Engineer: How does the starting minibinder, 88 residues long, sit on its target, an EthD domain-containing protein from Nocardia?

Target: MHLIVFSSPRAGMDEEYNTWYTEVHIPDMLEIPGVKSCTRLRAQPVGGQPPEFAYQADYDIDGDAGAVLKEIKDRSTDGRIRLSPSIDPAAMKVTVWESL

Starting design: SKFAKELLKKLKNFLKKAKQIIEIVKKVKDAYDDAKKILKKLKKVIKKFEKKAGKNGENADEDELEEIDEELEEVQEEYFQFYLFHFM

Folding the sequences together gives this model.
């Protein structure tokens, strides 16, 4: 199963956002049992069209997805998943994907 | 009791996180309104804990603590939907 996050940080804060995401957020997420890896991607324009979101994070999740979501809930409420002021709460989209 | 102390710790940690989130979302109208509603509900649960169990859980009735824990879980579920929408 894949949890895929599309996001754009606050304007002008890309460097802070990407540093936090890679060095803080992903390590916090990888501590969750069943979160195997995360691949980060930067969007590229297609045909001159700007992308809707600047970045993508693809979490490869193995095992019980419900247990992983419960851990995210618990850790997000108790501070084990750390946040950044570079986050733009209006420019984020979380999607869930099943392998075929 | 041990249960009362653990519940108090959950309430304190969640309150700290909720206040941090308010500061991040304060310029995004819809997210700010949602975060304020969650914070208000959490503060109500904290007040109920203090009234029923005392500030440090010294007057713990297990049935009342279980009710408060259920109310806290409802607030946590609402928070988690909000969190998924804004912070993943």
């Amino acid at each position: 199963m894949h949890l895929i996050v599309f996001s754009s940080p606050r304007a002008g804060m890309d460097e802070e956002y990407n540093t936090w995401y890679t060095e803080v957020h992903i390590p916090d997420m990888l501590e969750i049992p069943g979160v195997k890896s995360c691949t980060r991607l930067r969007a590229q324009p297609v045909g001159g069209q700007p992308p809707e979101f600047a970045y993508q994070a693809d979490y490869d999740i193995d095992g019980d997805a419900g247990a992983v979501l419960k851990e995210i809930k618990d850790r997000s409420t108790d501070g084990r998943i750390r946040l950044s002021p570079s986050i733009d709460p209006a420019a984020m989209k979380v999607t869930v994907w099943e392998s075929l | 009791s041990k249960f009362a102390k653990e519940l108090l710790k959950k309430l304190k940690n969640f309150l700290k996180k909720a206040k941090q989130i308010i500061e991040i979302v304060k310029k995004v109208k819809d997210a700010y309104d949602d975060a304020k509603k969650i914070l208000k509900k959490l503060k109500k649960v904290i007040k109920k804990f203090e009234k029923k169990a005392g500030k440090n859980g010294e007057n713990a009735d297990e049935d009342e603590l279980e009710e408060i824990d259920e109310e806290l879980e409802e607030v946590q579920e609402e928070y988690f939907q909000f969190y998924l929408f804004h912070f993943m």

Analyst: All structures and binding effects here are computed, not measured. The binder mainly uses helices 1 and 3. Helix 1 runs past the target's Ser76, Thr77 and Asp78 toward its loop residues Leu83 and Pro89. Helix 3 meets that same loop and the target helix bearing Leu69, Ile72 and Lys73. The binder's terminal Met88 reaches the target's strands at Val5 and Val94.

Engineer: Binder Val28, in the loop after helix 1, rests on target Pro89. What does Val28Arg do?

Analyst: The modelled interaction gets weaker, and the variant has no reliable placement. A compact nonpolar side chain probably suits the proline ring better than a long, charged one. The starting design remains the parent sequence, on which the next substitution is made.

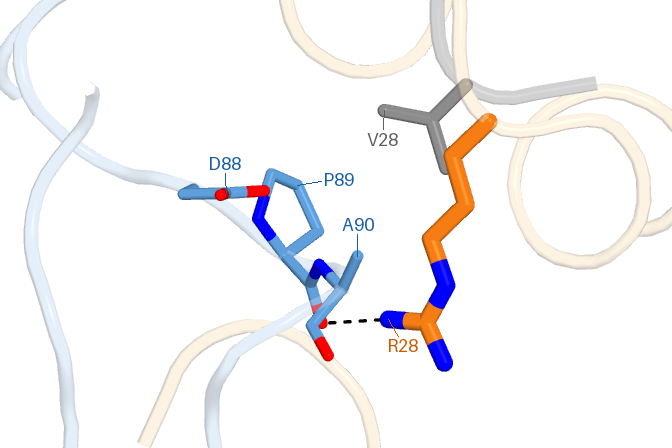
Val28Arg near target Asp88, Pro89 and Ala90, with the old side chain gray, the new one orange and target residues blue. Only one of the repeated predictions is pictured each time, with dashes for its possible hydrogen bonds; only those that persist from model to model count as bonds in the text.

Engineer: Phe80, on binder helix 3, lies against target Leu69, Ile72 and Lys73. What about Phe80Glu?

Analyst: That variant is expected to be a weaker binder. Its position on the target is uncertain, but a carboxylate is presumably a poor replacement for a ring covering hydrophobic side chains. Phe80 stays.

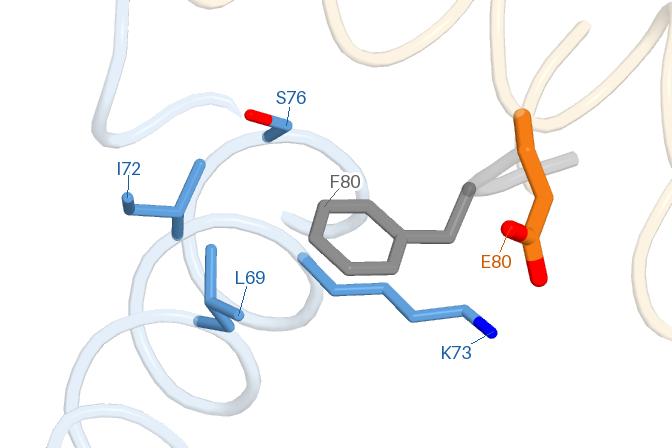
Phe80Glu beside target Leu69, Ile72, Lys73 and Ser76.

Engineer: And Phe87Leu, at the end of helix 3, where the ring contacts target Leu83 and Ile87?

Analyst: The modelled interaction gets much stronger, and this becomes the parent sequence. The leucine keeps target Leu83 but not Ile87, and binder Met88 loses a backbone hydrogen bond to target Tyr21. Those losses don't explain the gain; perhaps a smaller, nonaromatic side chain fits more easily.

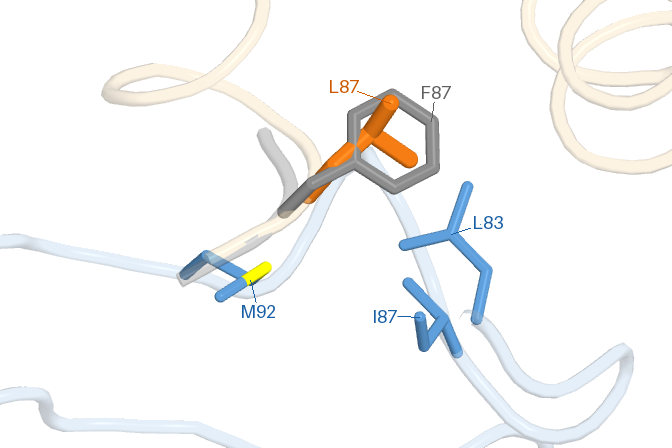
Phe87Leu with target Leu83, Ile87 and Met92.

Engineer: In this parent sequence, Glu73 on helix 3 only grazes target Lys73. How does Glu73Arg fare?

Analyst: It is expected to be a weaker binder, so the glutamate stays. The arginine finds no lasting contact, and reversing the charge near a lysine may turn attraction into repulsion.

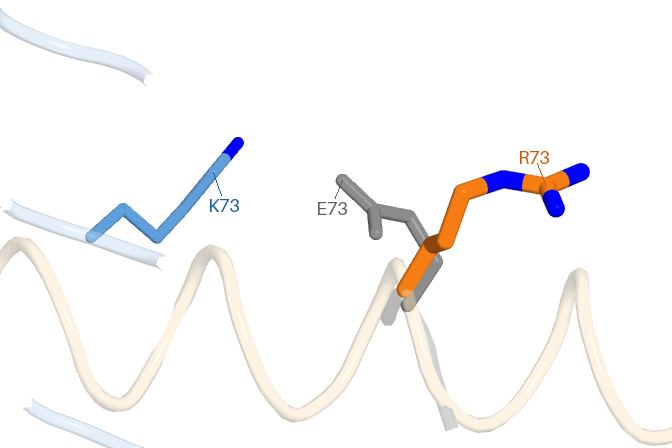
Glu73Arg near target Lys73.

Engineer: Ile21 on helix 1 leans on target Leu83. What happens with Ile21Thr?

Analyst: The modelled interaction gets stronger, and Thr21 joins the parent sequence. It only brushes target Leu83, while binder Lys17 gains packing against target Ser76 and Leu83, and binder Tyr83 against target Ile81. Binder Tyr79 loses its hydrogen bond to the target's Ser76 backbone. The smaller residue may let its neighbours settle closer.

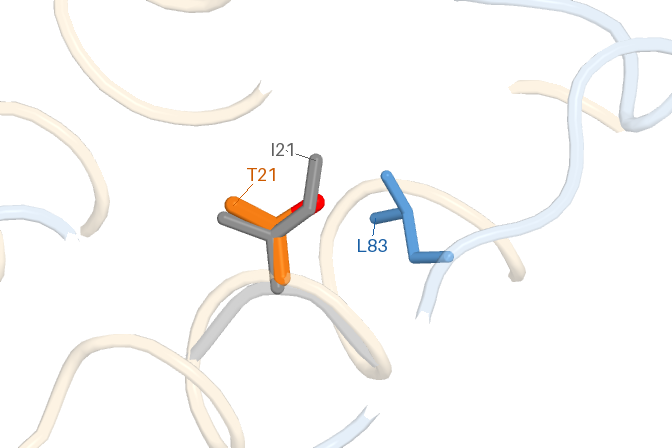
Ile21Thr beside target Leu83.

Engineer: Gln76 on helix 3 touches target Thr77 and hydrogen-bonds to it. What follows from Gln76Tyr?

Analyst: A much weaker modelled interaction, so Gln76 is kept. Tyrosine still touches target Thr77 but lacks the hydrogen bond, and binder Met88 comes away from target Val5. A rigid ring probably cannot place its polar group where the flexible amide does.

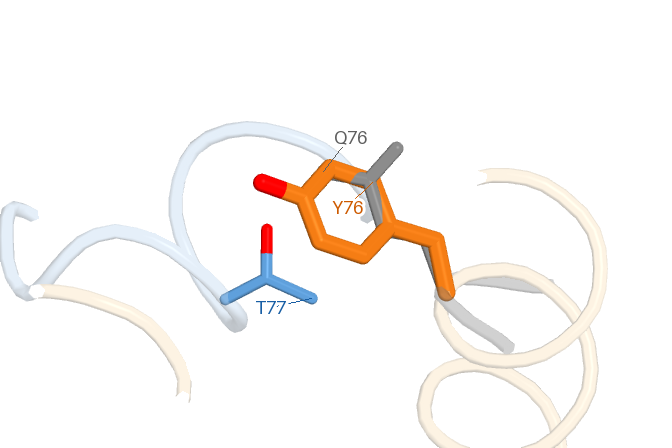
Gln76Tyr beside target Thr77.

Engineer: Binder Thr21 makes only glancing contact with target Leu83. What does Thr21Arg do?

Analyst: This variant is expected to be a much weaker binder, and no dependable bound arrangement emerges. Since threonine also outdoes isoleucine, the position seems to favor a small side chain. Thr21 stays.

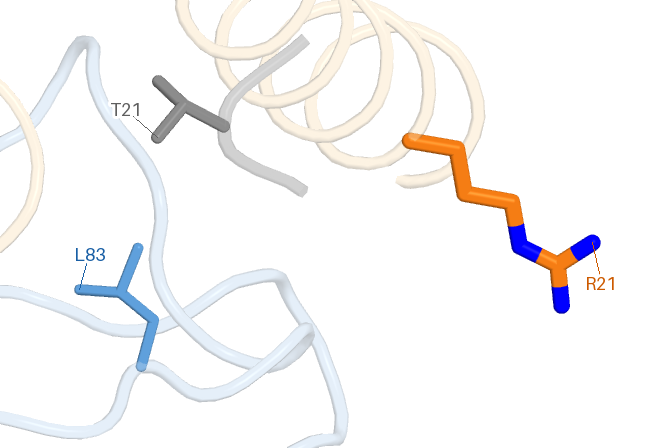
Thr21Arg laid onto the earlier design's pose, near target Leu83.

Engineer: Glu77 on helix 3 forms a salt bridge with target Lys73. How does the Glu77Phe trial go?

Analyst: The modelled interaction gets much weaker, and the substitution is dropped. The binder cannot be placed with confidence, so new contacts are unknown. Losing the charge pair is the likely cost.

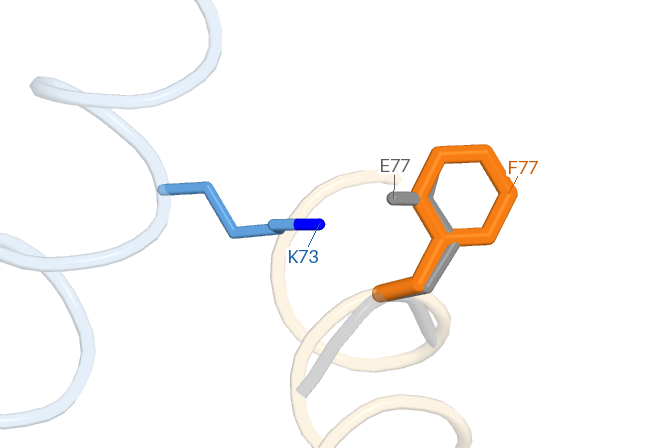
Glu77Phe laid onto the earlier design's pose, near target Lys73.

Engineer: Lys17 on helix 1 contacts target Ser76, Thr77 and Leu83, and hydrogen-bonds to the target backbone at Ser76 and Ile81. What about Lys17Val?

Analyst: It is expected to be a stronger binder, and Val17 enters the parent sequence. Valine trades those contacts for packing against target Asp78, and binder Tyr83 leaves target Ile81. The contacts alone don't account for this. A short side chain might avoid the cost of confining a flexible, charged lysine.

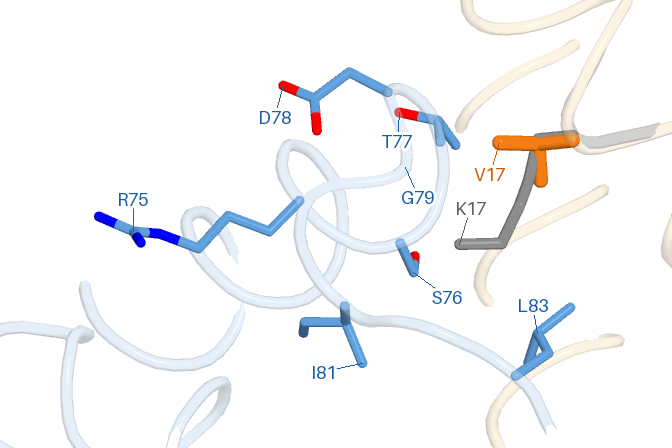
Lys17Val among target Ser76, Thr77, Asp78, Ile81 and Leu83.

Engineer: Tyr79 on helix 3 covers target Ser76 and Thr77. What comes of Tyr79Val?

Analyst: The modelled interaction gets much weaker, so Tyr79 remains. Valine reaches only target Thr77. Binder Gln76 gains a hydrogen bond to that threonine and binder Tyr83 regains target Ile81, but these apparently cannot replace the ring's broad coverage.

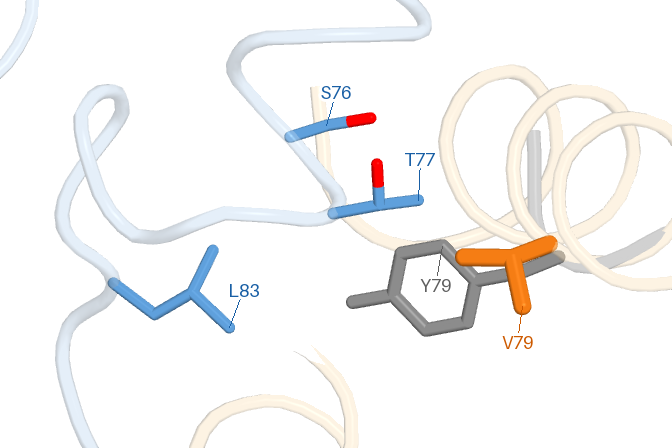
Tyr79Val with target Ser76, Thr77 and Leu83.

Engineer: Phe85 on helix 3 scarcely reaches target Pro89 and Met92. And Phe85Tyr?

Analyst: Predicted binding is about the same, and the parent sequence stands. Tyrosine is just as peripheral, so its hydroxyl probably has little to engage.

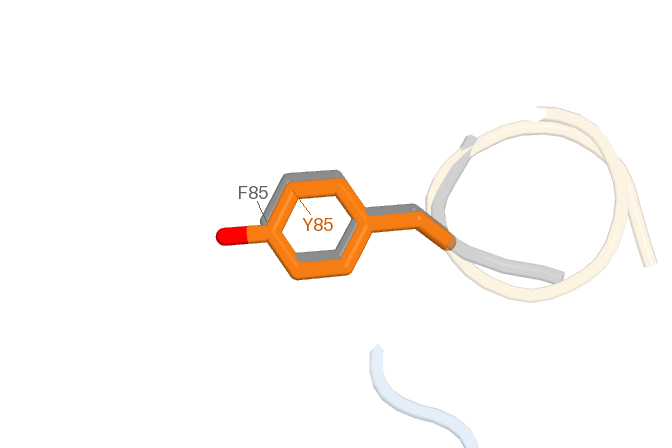
Phe85Tyr, with no target residue close enough to be drawn.

Engineer: Phe14 on helix 1 sits against target Thr77. What does Phe14Leu do?

Analyst: The modelled interaction is essentially unchanged, and Phe14 is retained. Leucine makes the same contact, while binder Tyr83 picks up target Leu83. Nonpolar packing seems sufficient here, with or without a ring.

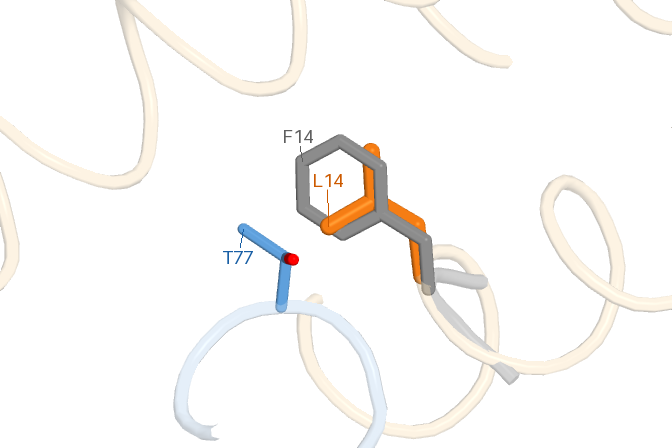
Phe14Leu beside target Thr77.

Engineer: What about Glu77Asp, at the binder's salt bridge to target Lys73?

Analyst: Expected binding holds roughly level, so Glu77 stays. Aspartate preserves the bridge. Set beside the phenylalanine trial, this suggests that negative charge matters more than side-chain length.

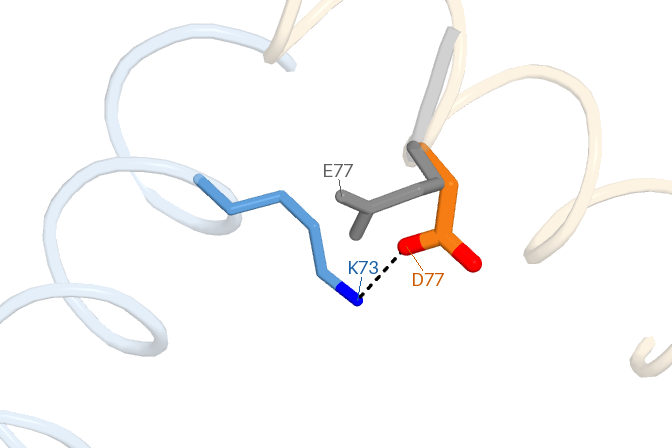
Glu77Asp beside target Lys73.

Engineer: Binder Leu87 rests against target Leu83. How does Leu87Tyr turn out?

Analyst: It is expected to be a much weaker binder and is not kept. Tyrosine touches target Leu83 and Ile87, as phenylalanine does. Binder Ile24 gains target Pro85, but binder Val28 loses target Ala90. Binder Met88 gains target Ile72 while losing its backbone hydrogen bond to target His25. Both aromatic residues trail leucine, perhaps because a ring shifts how the neighbouring terminus sits.

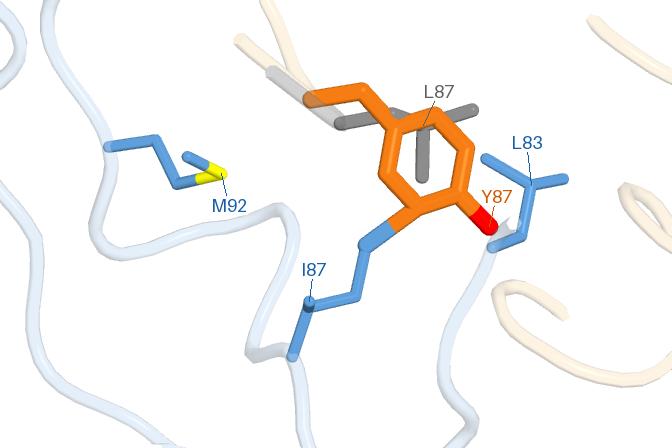
Leu87Tyr with target Leu83, Ile87 and Met92.

Engineer: Binder Val17 touches target Asp78. What is the effect of Val17Tyr?

Analyst: The modelled interaction gets much weaker, leaving Val17 in place. Tyrosine contacts target Ser76, Thr77, Gly79 and Leu83 and hydrogen-bonds to the target's Ile81 backbone, while binder Gln76 gains a hydrogen bond to target Thr77. These added contacts don't explain the result, though accommodating the ring may cost more than they return.

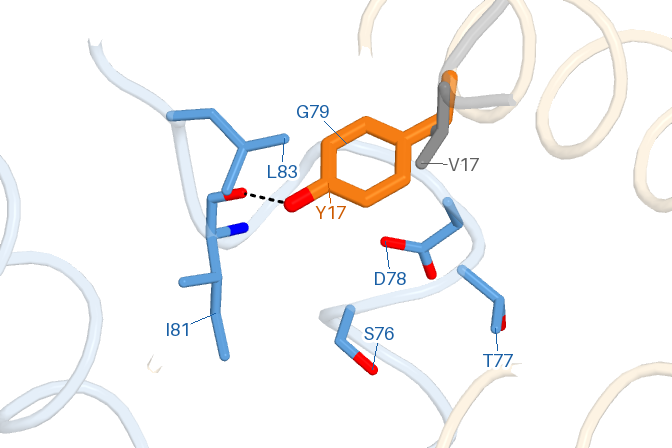
Val17Tyr among target Ser76, Thr77, Asp78, Gly79, Ile81 and Leu83.

Engineer: And Val17Leu, replacing that same valine against target Asp78?

Analyst: A weaker binder is expected, so valine stays. Leucine touches target Thr77 instead. The binder's Asn13, Tyr79 and Phe80 lose their packing with target Asp78, Ser76 and Leu69, respectively. With lysine and tyrosine also behind valine, a compact residue appears to fit best.

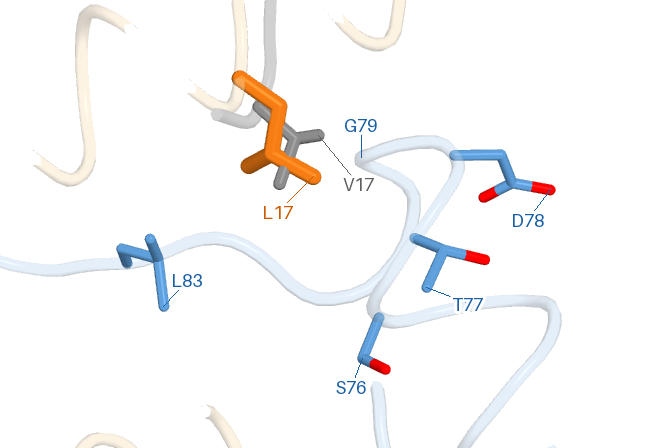
Val17Leu among target Ser76, Thr77, Asp78, Gly79 and Leu83.

Engineer: Binder Phe80 still covers target Leu69, Ile72 and Lys73. What does Phe80Asp do?

Analyst: The modelled interaction gets much weaker, and the parent sequence is unchanged. Aspartate keeps only target Lys73, and binder Val17 loses target Asp78. As with glutamate, the nearby positive charge apparently cannot compensate for lost hydrophobic packing.

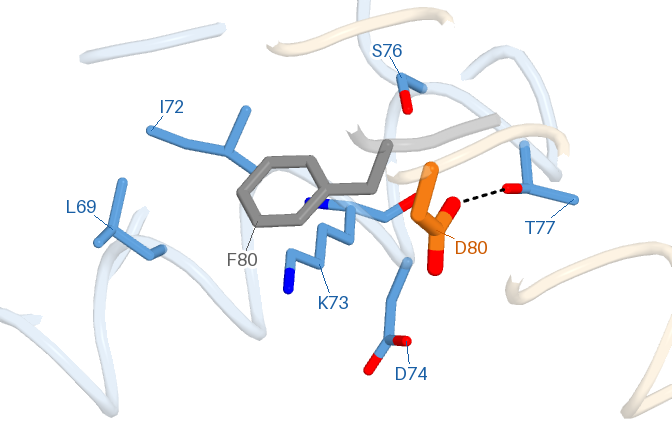
Phe80Asp with target Leu69, Ile72, Lys73 and their neighbours.

Engineer: Which design comes out best overall?

Analyst: The one carrying Lys17Val/Ile21Thr/Phe87Leu, which is expected to be a much stronger binder than the start.

Final design: SKFAKELLKKLKNFLKVAKQTIEIVKKVKDAYDDAKKILKKLKKVIKKFEKKAGKNGENADEDELEEIDEELEEVQEEYFQFYLFHLM

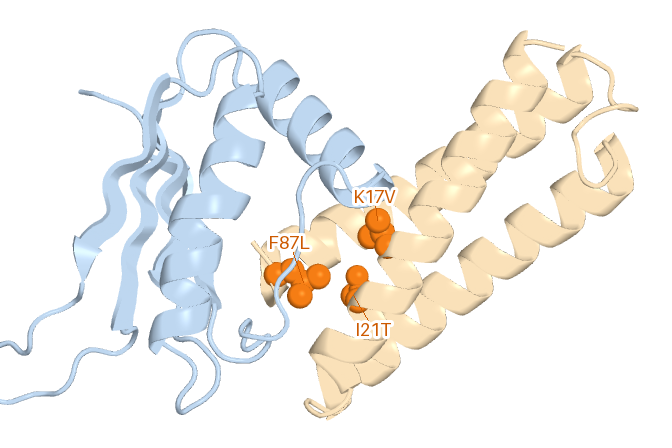
The whole final complex, with the target pale blue, the binder pale orange and the side chains that differ from the start as orange spheres.

Engineer: What does this target want from a binder?

Analyst: The predictions favor large rings in the middle of helix 3: binder Phe80 over target Leu69, Ile72 and Lys73, and binder Tyr79 over target Ser76 and Thr77. Beside them, they favor glutamate or aspartate at binder position 77 to pair with target Lys73, and glutamine over tyrosine at binder position 76. Binder Met88 reaches a hydrophobic patch of target Leu3, Val5, Met29 and Val94, while binder Ile24 and His86 meet the target loop, though no trial varies these residues.

Elsewhere on the binder, the predictions favor modest size: valine at 17 and 28, threonine at 21 and leucine at 87. Position 14 tolerates leucine, and 85 tolerates tyrosine. They disfavor acids at 80, arginine at 21, 28 or 73, valine at 79, and aromatic rings at 17, 76, 77 or 87, even where the ring touches more of the target.